The binder, an antibody Fv, covers a helix near the N terminus of the bacterial UPF0102 protein ENI55_00915, along with the neighboring strand and loop residues. Leucines, an alanine and a methionine line the helix, with arginines at its start and on the adjacent surface.

Target sequence: MRFGRRAELLAALSLMLKGYRILRRRFKTSTGEIDLIARRGRLLIAVEVKARQTLGQAAEAVTPGQRARIVRALEVFIAARPDCARMDIRFDVMAVRPRCWPVHLKDAWRPDA

Starting design: VH: QVQLQESGPGLVKPSETLSLTCTVSGFSLSEDDAHWVRQAPGKGLEWLGVIGDDGETDYNTPFTSRLTISVDTSKNQFSLKLSSVTAADTAVYYCAREWIFFLDHWGQGTLVTVSS VL: EIVLTQSPDFQSVTPKEKVTITCRASQSVEVRFHWYQQKPDQSPKLLIKHAKLLESGIPSRFSGSGSGTDFTLTINSLEAEDAATYYCQQFSSDTLTFGQGTKLEIK

Predicted complex (target, then binder):
Amino acid sequence: MRFGRRAELLAALSLMLKGYRILRRRFKTSTGEIDLIARRGRLLIAVEVKARQTLGQAAEAVTPGQRARIVRALEVFIAARPDCARMDIRFDVMAVRPRCWPVHLKDAWRPDA
Amino acid sequence: QVQLQESGPGLVKPSETLSLTCTVSGFSLSEDDAHWVRQAPGKGLEWLGVIGDDGETDYNTPFTSRLTISVDTSKNQFSLKLSSVTAADTAVYYCAREWIFFLDHWGQGTLVTVSS
Amino acid sequence: EIVLTQSPDFQSVTPKEKVTITCRASQSVEVRFHWYQQKPDQSPKLLIKHAKLLESGIPSRFSGSGSGTDFTLTINSLEAEDAATYYCQQFSSDTLTFGQGTKLEIK
């Protein structure tokens, strides 16, 4: 397996150990994609996983264009799932480096109002 | 509503190729990895291999020369071909979905008998 | 290849008793380790994922513990329906392996 696939699975495992339920991996739409979608209670998160990057690099790596695509993809996901319609939304980043446990930046960015 | 269903011939002659298909629903093979596992009568579970959406595979070492796993993501199907079979290949064959390093959904299994 | 060795191979048990099954890995699998139940003529069913996380729909009498190389499945108050064969599984390397199985029978 490529390191990028393993990094995503380790990020998902890290979230599960924190009490999140992973709803989808690699959610793809015509307008965007999301690496991980997870929930914990009333919180729904869209997570971008950055392999081989520090947390600082990962936080800066999500461009405005990528943010827009992530938002549009999450809107498609929510539209198909009535149980998600009233959940609080957060956009997170996780950095995974070789031989290191994933590092999680909660609320890494917010969509433009 | 994740479901997996194995299909294929239940009887295969020695030296021929065993061929099975697993049809999946409730998830996409473009997103999740899929596995083949078998169980000889009265024996334990034996992992055969895994395939990803890009066709990348990992096979259990004893099978690397005889085993081919392939995927057709447009049909949500993946398949197994095991060449040069013997009576030792008689088993129930399961397909299963991987979710975060574990196999959370399994097909009901199909018995393949290699008649010597 | 990571070898998983279960103990015991077989155990005859009485309802309401506590049952413990162990599995030892030949090298560390950290927490990428899982337990399955298989009843006669049925597919395996996931019980415990990542050493200690109970799968949805599994009764709370089942629990798992351990990390690294030594893992334990516990059934706190055995029910008759728990008669089955139990398998441990790891996927910390490129190959997935199962333990040889532990068969529990009700006496």

Every structure and outcome here is a computational prediction, and none is a laboratory measurement. Numbering runs sequentially along each chain and follows no antibody scheme.

At the start, heavy-chain W99 lies on target residues I22 to R25, while heavy-chain I100, F101 and F102 share the helix with the light chain. Acidic residues in CDR-H1 and CDR-H2 pair with target R5, R24, R25 and R26.

## Round 1: heavy-chain 100

The binder bearing heavy-chain I100->Y is predicted to perform far worse than the starting design. The isoleucine, in CDR-H3, nestles among target A12, L13, M16 and R25, whereas the tyrosine variant cannot be placed reliably. The ring is probably too large for this space. The starting design remains the current lead.

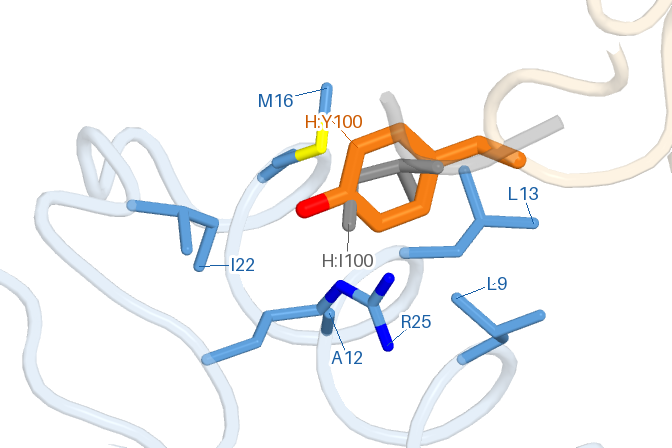
Heavy-chain I100->Y, with the old side chain gray, the new one orange and target residues, including A12, L13, M16 and R25, blue. Dashes in these pictures mark polar contacts in a single prediction; the text goes by what most predictions agree on, which may be fewer bonds.

## Round 2: heavy-chain 31 and 33

With heavy-chain E31->D and D33->E, predicted affinity improves over the current lead. In CDR-H1, the shorter D31 trades a salt bridge with target R24 for one with K28, rests against target R26 and makes a backbone hydrogen bond to target R5. The longer E33 keeps its packing and salt bridge with target R5. Charge is unchanged, so better reach is a plausible explanation, though neither substitution can be credited separately. Both are carried forward.

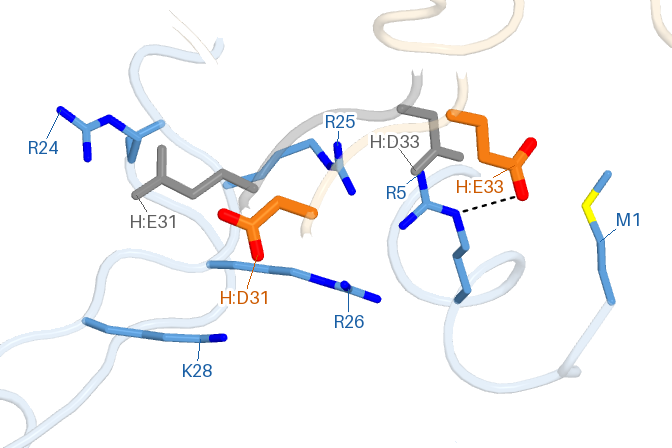
Heavy-chain E31->D and D33->E with target R5, R24, R25, R26 and K28.

## Round 3: light-chain 32

For light-chain R32->K, computed binding is essentially unchanged. Both side chains lean on target L13 from CDR-L1, suggesting that either long, flexible cation will serve. The lead keeps arginine.

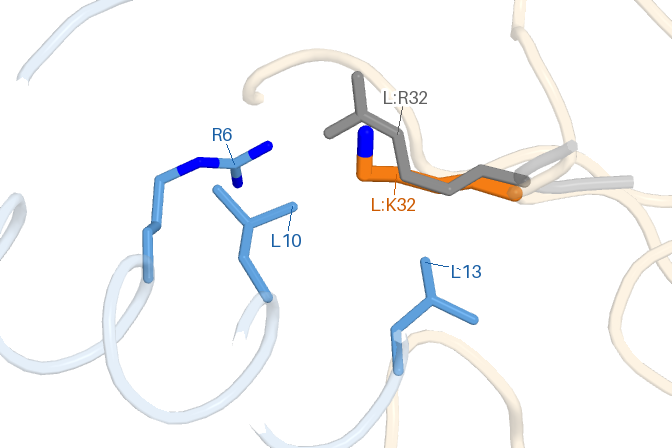
Light-chain R32->K beside target R6, L10 and L13.

## Round 4: light-chain 94

Taken alone, light-chain D94->E is expected to bind about as tightly as the current lead. The CDR-L3 aspartate forms a salt bridge with target R6, while glutamate finds no lasting partner, so that bridge appears dispensable here. Aspartate stays.

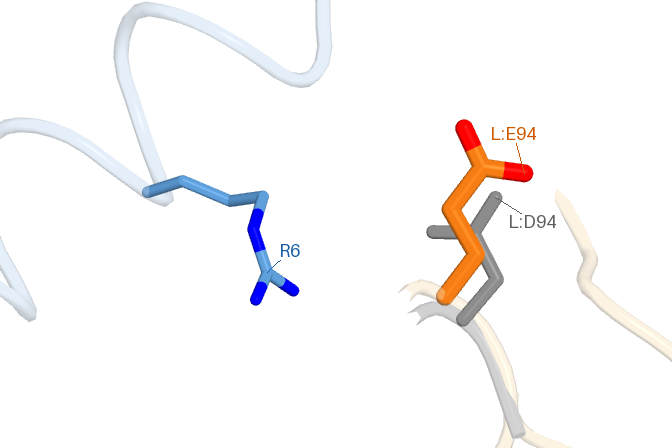
Light-chain D94->E with target R6.

## Round 5: heavy-chain 101 and light-chain 49

Following heavy-chain F101->R and light-chain K49->T, modelled binding is severely impaired. In the lead, the phenylalanine covers target L9, L10 and L13, and the framework lysine lies against target M16. The variant has no dependable binding mode. A charge among leucines and a shorter side chain by the methionine could each be costly, and neither is kept.

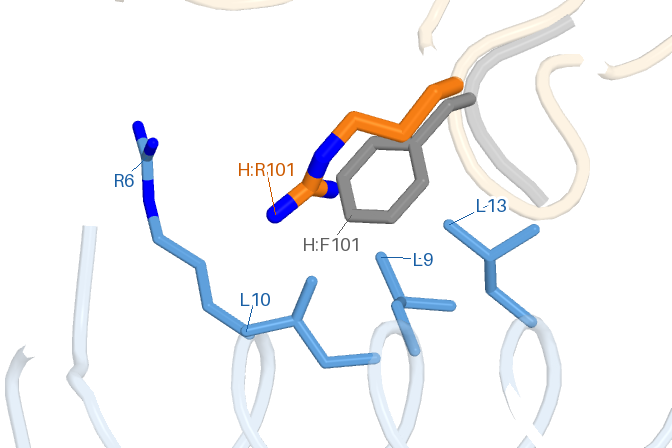
Heavy-chain F101->R, laid onto the earlier design's pose, with target R6, L9, L10 and L13.

## Round 6: light-chain 49

The binder bearing light-chain K49->M is predicted to perform like the current lead. Methionine preserves the contact with target M16, which suggests that the lysine's aliphatic stem matters more than its positive charge. The lead is unchanged.

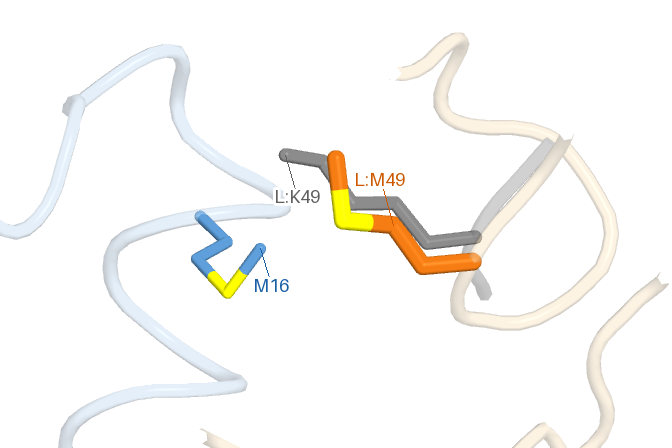
Light-chain K49->M beside target M16.

## Round 7: heavy-chain 52

With heavy-chain G52->Y, predicted affinity rises above that of the current lead. Glycine makes no stable contact from CDR-H2, whereas tyrosine reaches target M1 and R5. Heavy-chain E33 and D54 also gain salt bridges with target R25 and R2, respectively, and heavy-chain D58 hydrogen-bonds to the backbone of target M1. The ring may fill a gap and steady the target's N terminus. It joins the lead.

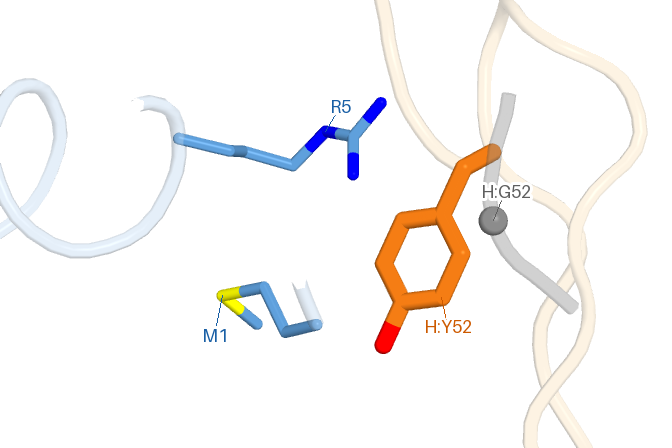
Heavy-chain G52->Y with target M1 and R5.

## Round 8: light-chain 94

For light-chain D94->W, computed binding decreases. Tryptophan lies against target R6 in place of the salt bridge. Heavy-chain Y52 and D58 lose target M1, and D58 replaces heavy-chain D54 as a partner of target R2. Since glutamate gives up the same bridge without penalty, this rearrangement is the likelier cause. Aspartate is retained.

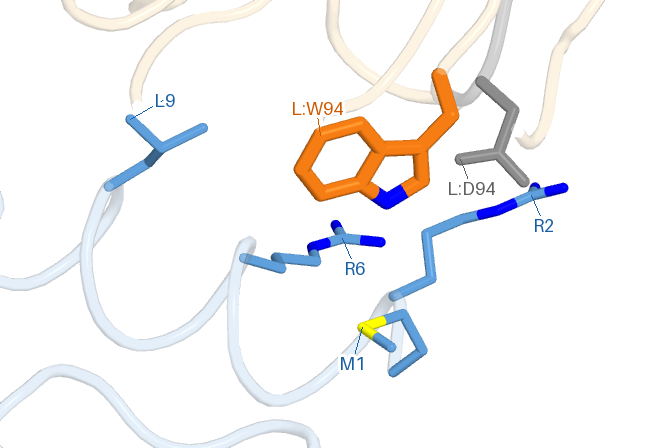
Light-chain D94->W with target M1, R2, R6 and L9.

## Round 9: heavy-chain 58 and 99

Taken together, heavy-chain D58->I and W99->L are expected to leave binding far weaker than in the current lead. Isoleucine loses the hydrogen bond to target M1. Leucine only grazes target L9 and R25, where tryptophan spans I22, R24 and R25. Heavy-chain S30 and D31 gain backbone hydrogen bonds, but heavy-chain D31 loses its bridge to target K28, and heavy-chain E33 and I100 both lose target R25. The broad indole may organize this region, though the pair cannot establish that. Both are dropped.

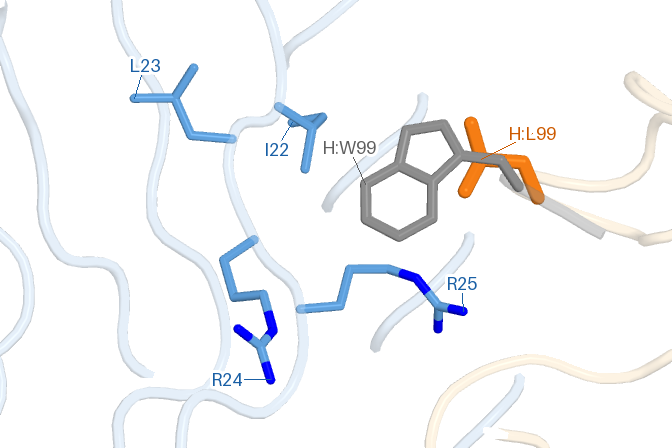
Heavy-chain W99->L with target I22, L23, R24 and R25.

## Round 10: light-chain 32

Following light-chain R32->Y, the complex shows much poorer predicted binding. The arginine touches target L13 and sits near the like-charged target R6. Tyrosine removes that repulsion and contacts target L10 as well as L13, so the local contacts do not explain the drop. The binder may shift, since light-chain V31 loses target L13 and heavy-chain Y52 and D58 lose target M1. Arginine stays.

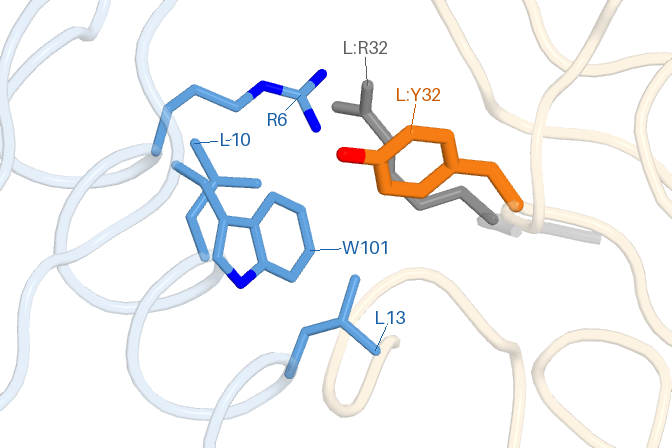
Light-chain R32->Y with target R6, L10, L13 and W101.

## Round 11: heavy-chain 100

The binder bearing heavy-chain I100->F is predicted to fall far short of the current lead. Isoleucine's fit against target A12, L13, M16 and R25 gives way to an uncertain placement. Phenylalanine fares like tyrosine without having its hydroxyl, which points to ring bulk or shape as the problem. Isoleucine is kept.

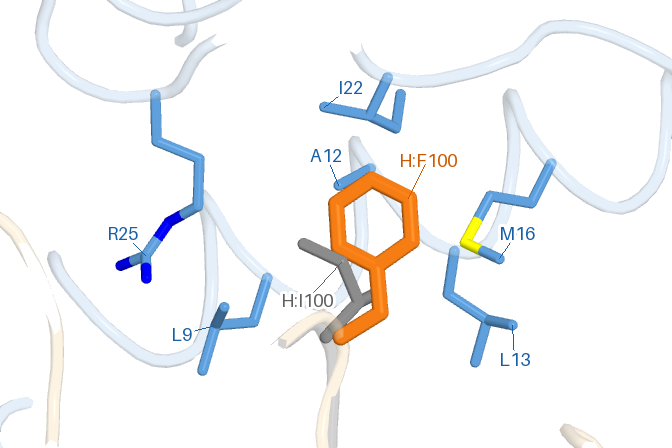
Heavy-chain I100->F, laid onto the earlier design's pose, with target A12, L13, M16 and R25.

## Round 12: heavy-chain 52 and 101

With heavy-chain Y52->G and F101->L, predicted affinity falls sharply. The lead's tyrosine covers target M1 and R5, and its phenylalanine covers target L9, L10 and L13. Without the two rings, no convincing complex emerges. Restoring glycine presumably undoes the gain of round 7, while the leucine's share is unresolved. Both rings stay.

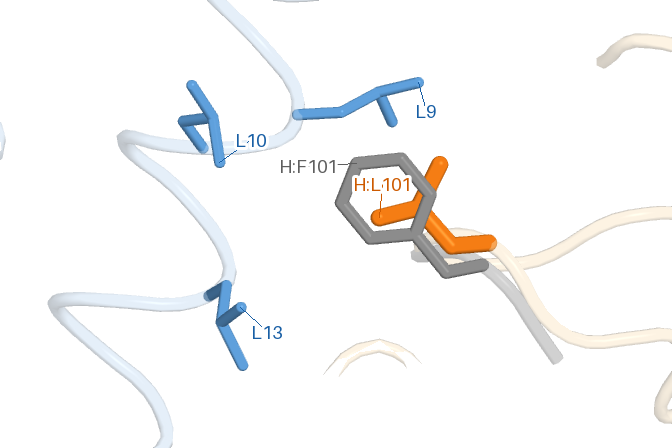
Heavy-chain F101->L with target L9, L10 and L13.

## Round 13: light-chain 92

For light-chain S92->D, computed binding shows no real change. Serine and aspartate alike only brush target R6 from CDR-L3, and the added charge forms no salt bridge. The lead keeps serine.

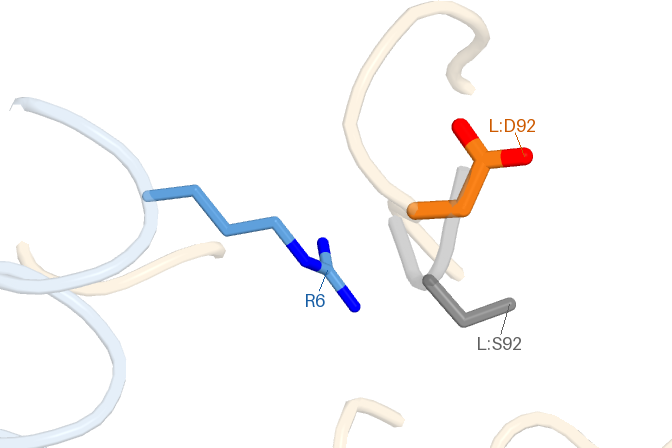
Light-chain S92->D with target R6.

## Round 14: heavy-chain 53 and light-chain 94

The variant with heavy-chain D53->E and light-chain D94->G is expected to bind less tightly than the current lead. Glutamate preserves the bridges to target R5 and R26, and heavy-chain D31 gains a backbone hydrogen bond to target R26. Glycine loses the bridge to target R6 and may loosen CDR-L3. Given round 4, that lost bridge is an incomplete explanation, and the cost cannot be assigned to either substitution. Neither is adopted.

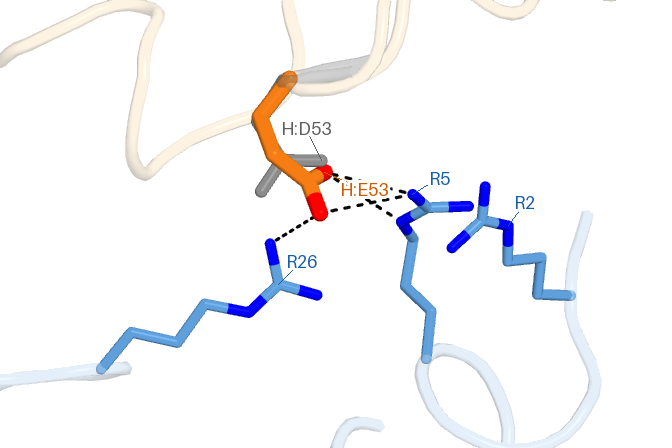
Heavy-chain D53->E with target R2, R5 and R26.

## Round 15: light-chain 50

Following light-chain H50->F, modelled binding is greatly weakened. Both rings contact target L13 and M16 from CDR-L2, and the only loss is the hydrogen bond from heavy-chain D58 to target M1. The contacts hardly account for so large an effect. Histidine remains.

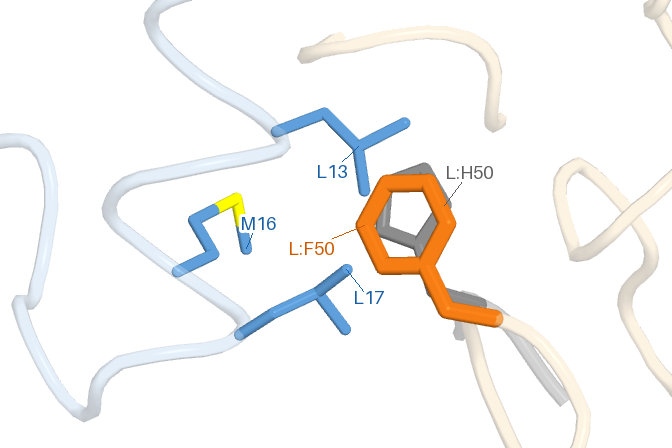
Light-chain H50->F with target L13, M16 and L17.

## Round 16: light-chain 91

The binder bearing light-chain F91->S is predicted to outperform the current lead. The CDR-L3 phenylalanine only skims target M1, and serine makes no persistent contact, so direct interactions do not explain the gain. Removing bulk might let the neighboring loops settle. Serine is carried forward.

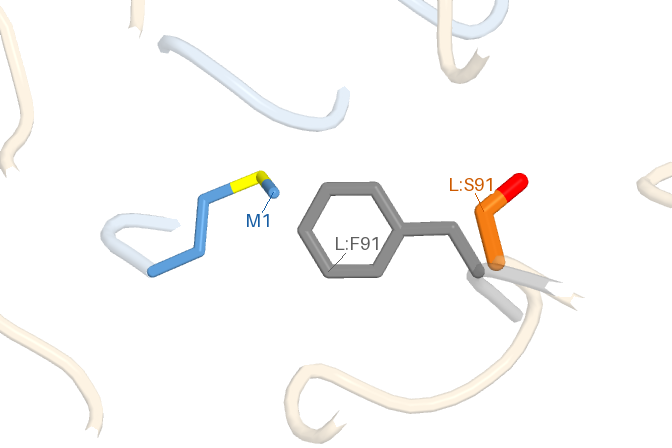
Light-chain F91->S with target M1.

## Round 17: light-chain 49

With light-chain K49->E, predicted affinity drops far below that of the current lead. Glutamate scarcely reaches target M16, on which the lysine rests, and heavy-chain F102 and light-chain H50 and L53 lose that methionine too. Because a neutral side chain is tolerated in round 6, the carboxylate probably disrupts this nonpolar cluster. Lysine stays.

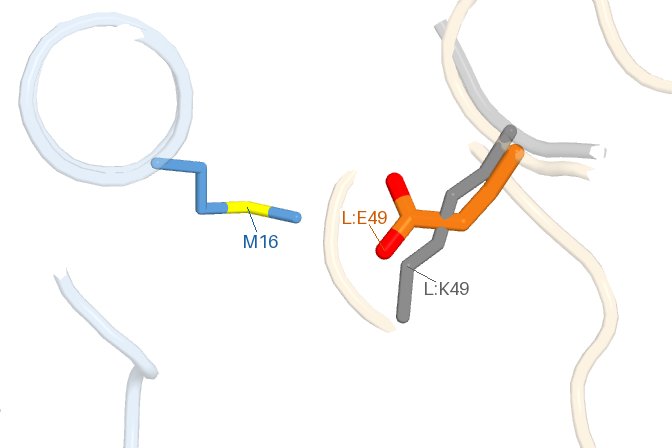
Light-chain K49->E with target M16.

## Round 18: heavy-chain 31 and light-chain 32

Taken together, heavy-chain D31->N and light-chain R32->Y are expected to give much weaker binding than the current lead. The aspartate now bridges target R24 and K28, while neutral asparagine makes only glancing contacts with target R5, R25, R26 and K28. Tyrosine again adds target L10 to the L13 contact, and light-chain H50 loses target M16. The tyrosine is damaging by itself in round 10, so the asparagine's cost is unknown. Neither is kept.

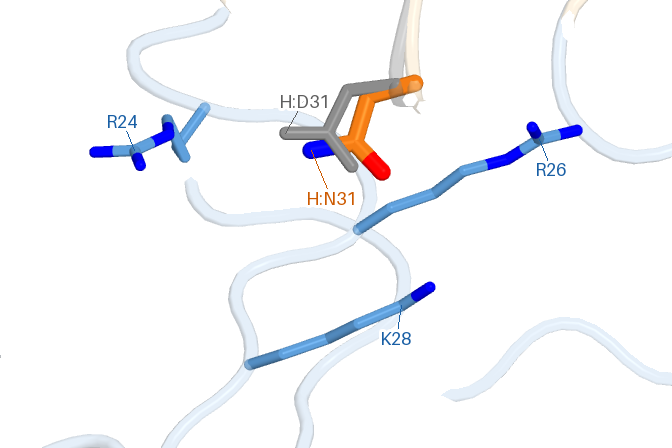
Heavy-chain D31->N with target R24, R26 and K28.

## What the predictions favor

The best design is the lead from round 16, carrying heavy-chain E31->D, D33->E and G52->Y with light-chain F91->S. It ranks far above the start in predicted binding, and its interface is modelled with confidence.

Final design: VH: QVQLQESGPGLVKPSETLSLTCTVSGFSLSDDEAHWVRQAPGKGLEWLGVIYDDGETDYNTPFTSRLTISVDTSKNQFSLKLSSVTAADTAVYYCAREWIFFLDHWGQGTLVTVSS VL: EIVLTQSPDFQSVTPKEKVTITCRASQSVEVRFHWYQQKPDQSPKLLIKHAKLLESGIPSRFSGSGSGTDFTLTINSLEAEDAATYYCQQSSSDTLTFGQGTKLEIK

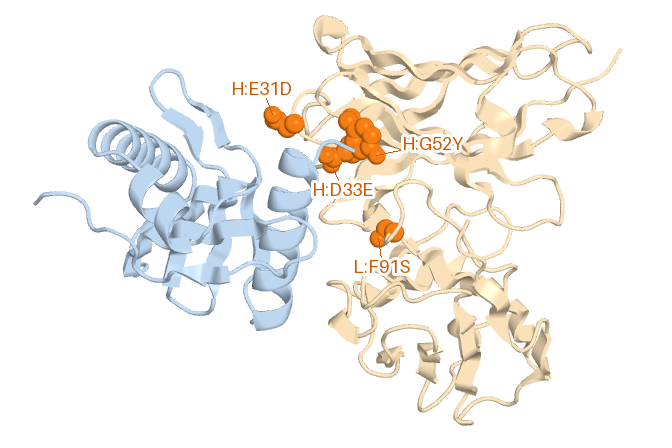
The whole final complex, with the target pale blue, the binder pale orange and the side chains that differ from the start as orange spheres.

The predictions favor a closely fitted hydrophobic center. Heavy-chain 100 suits a compact, branched isoleucine against target A12, L13 and M16. Beside it, the aromatic heavy-chain W99 and F101 cover the target's strand and leucines, although both are replaced only in double substitutions. Heavy-chain F102 and light-chain H50 and L53 gather around target M16, together with a long lysine or methionine at light-chain 49.

Around this center, they favor acids that reach the target's basic residues: heavy-chain D31, D32, E33, D53, D54 and E56 facing target R2, R5, R24, R25, R26 and K28. They also prefer tyrosine at heavy-chain 52 against target M1 and R5, a small serine at light-chain 91, and arginine or lysine at light-chain 32.

They disfavor aromatic rings at heavy-chain 100 and, in the light chain, tyrosine at 32, glutamate at 49, phenylalanine at 50 and tryptophan at 94. Even beside this nonpolar helix, a more hydrophobic side chain can lower predicted affinity while keeping its own contacts.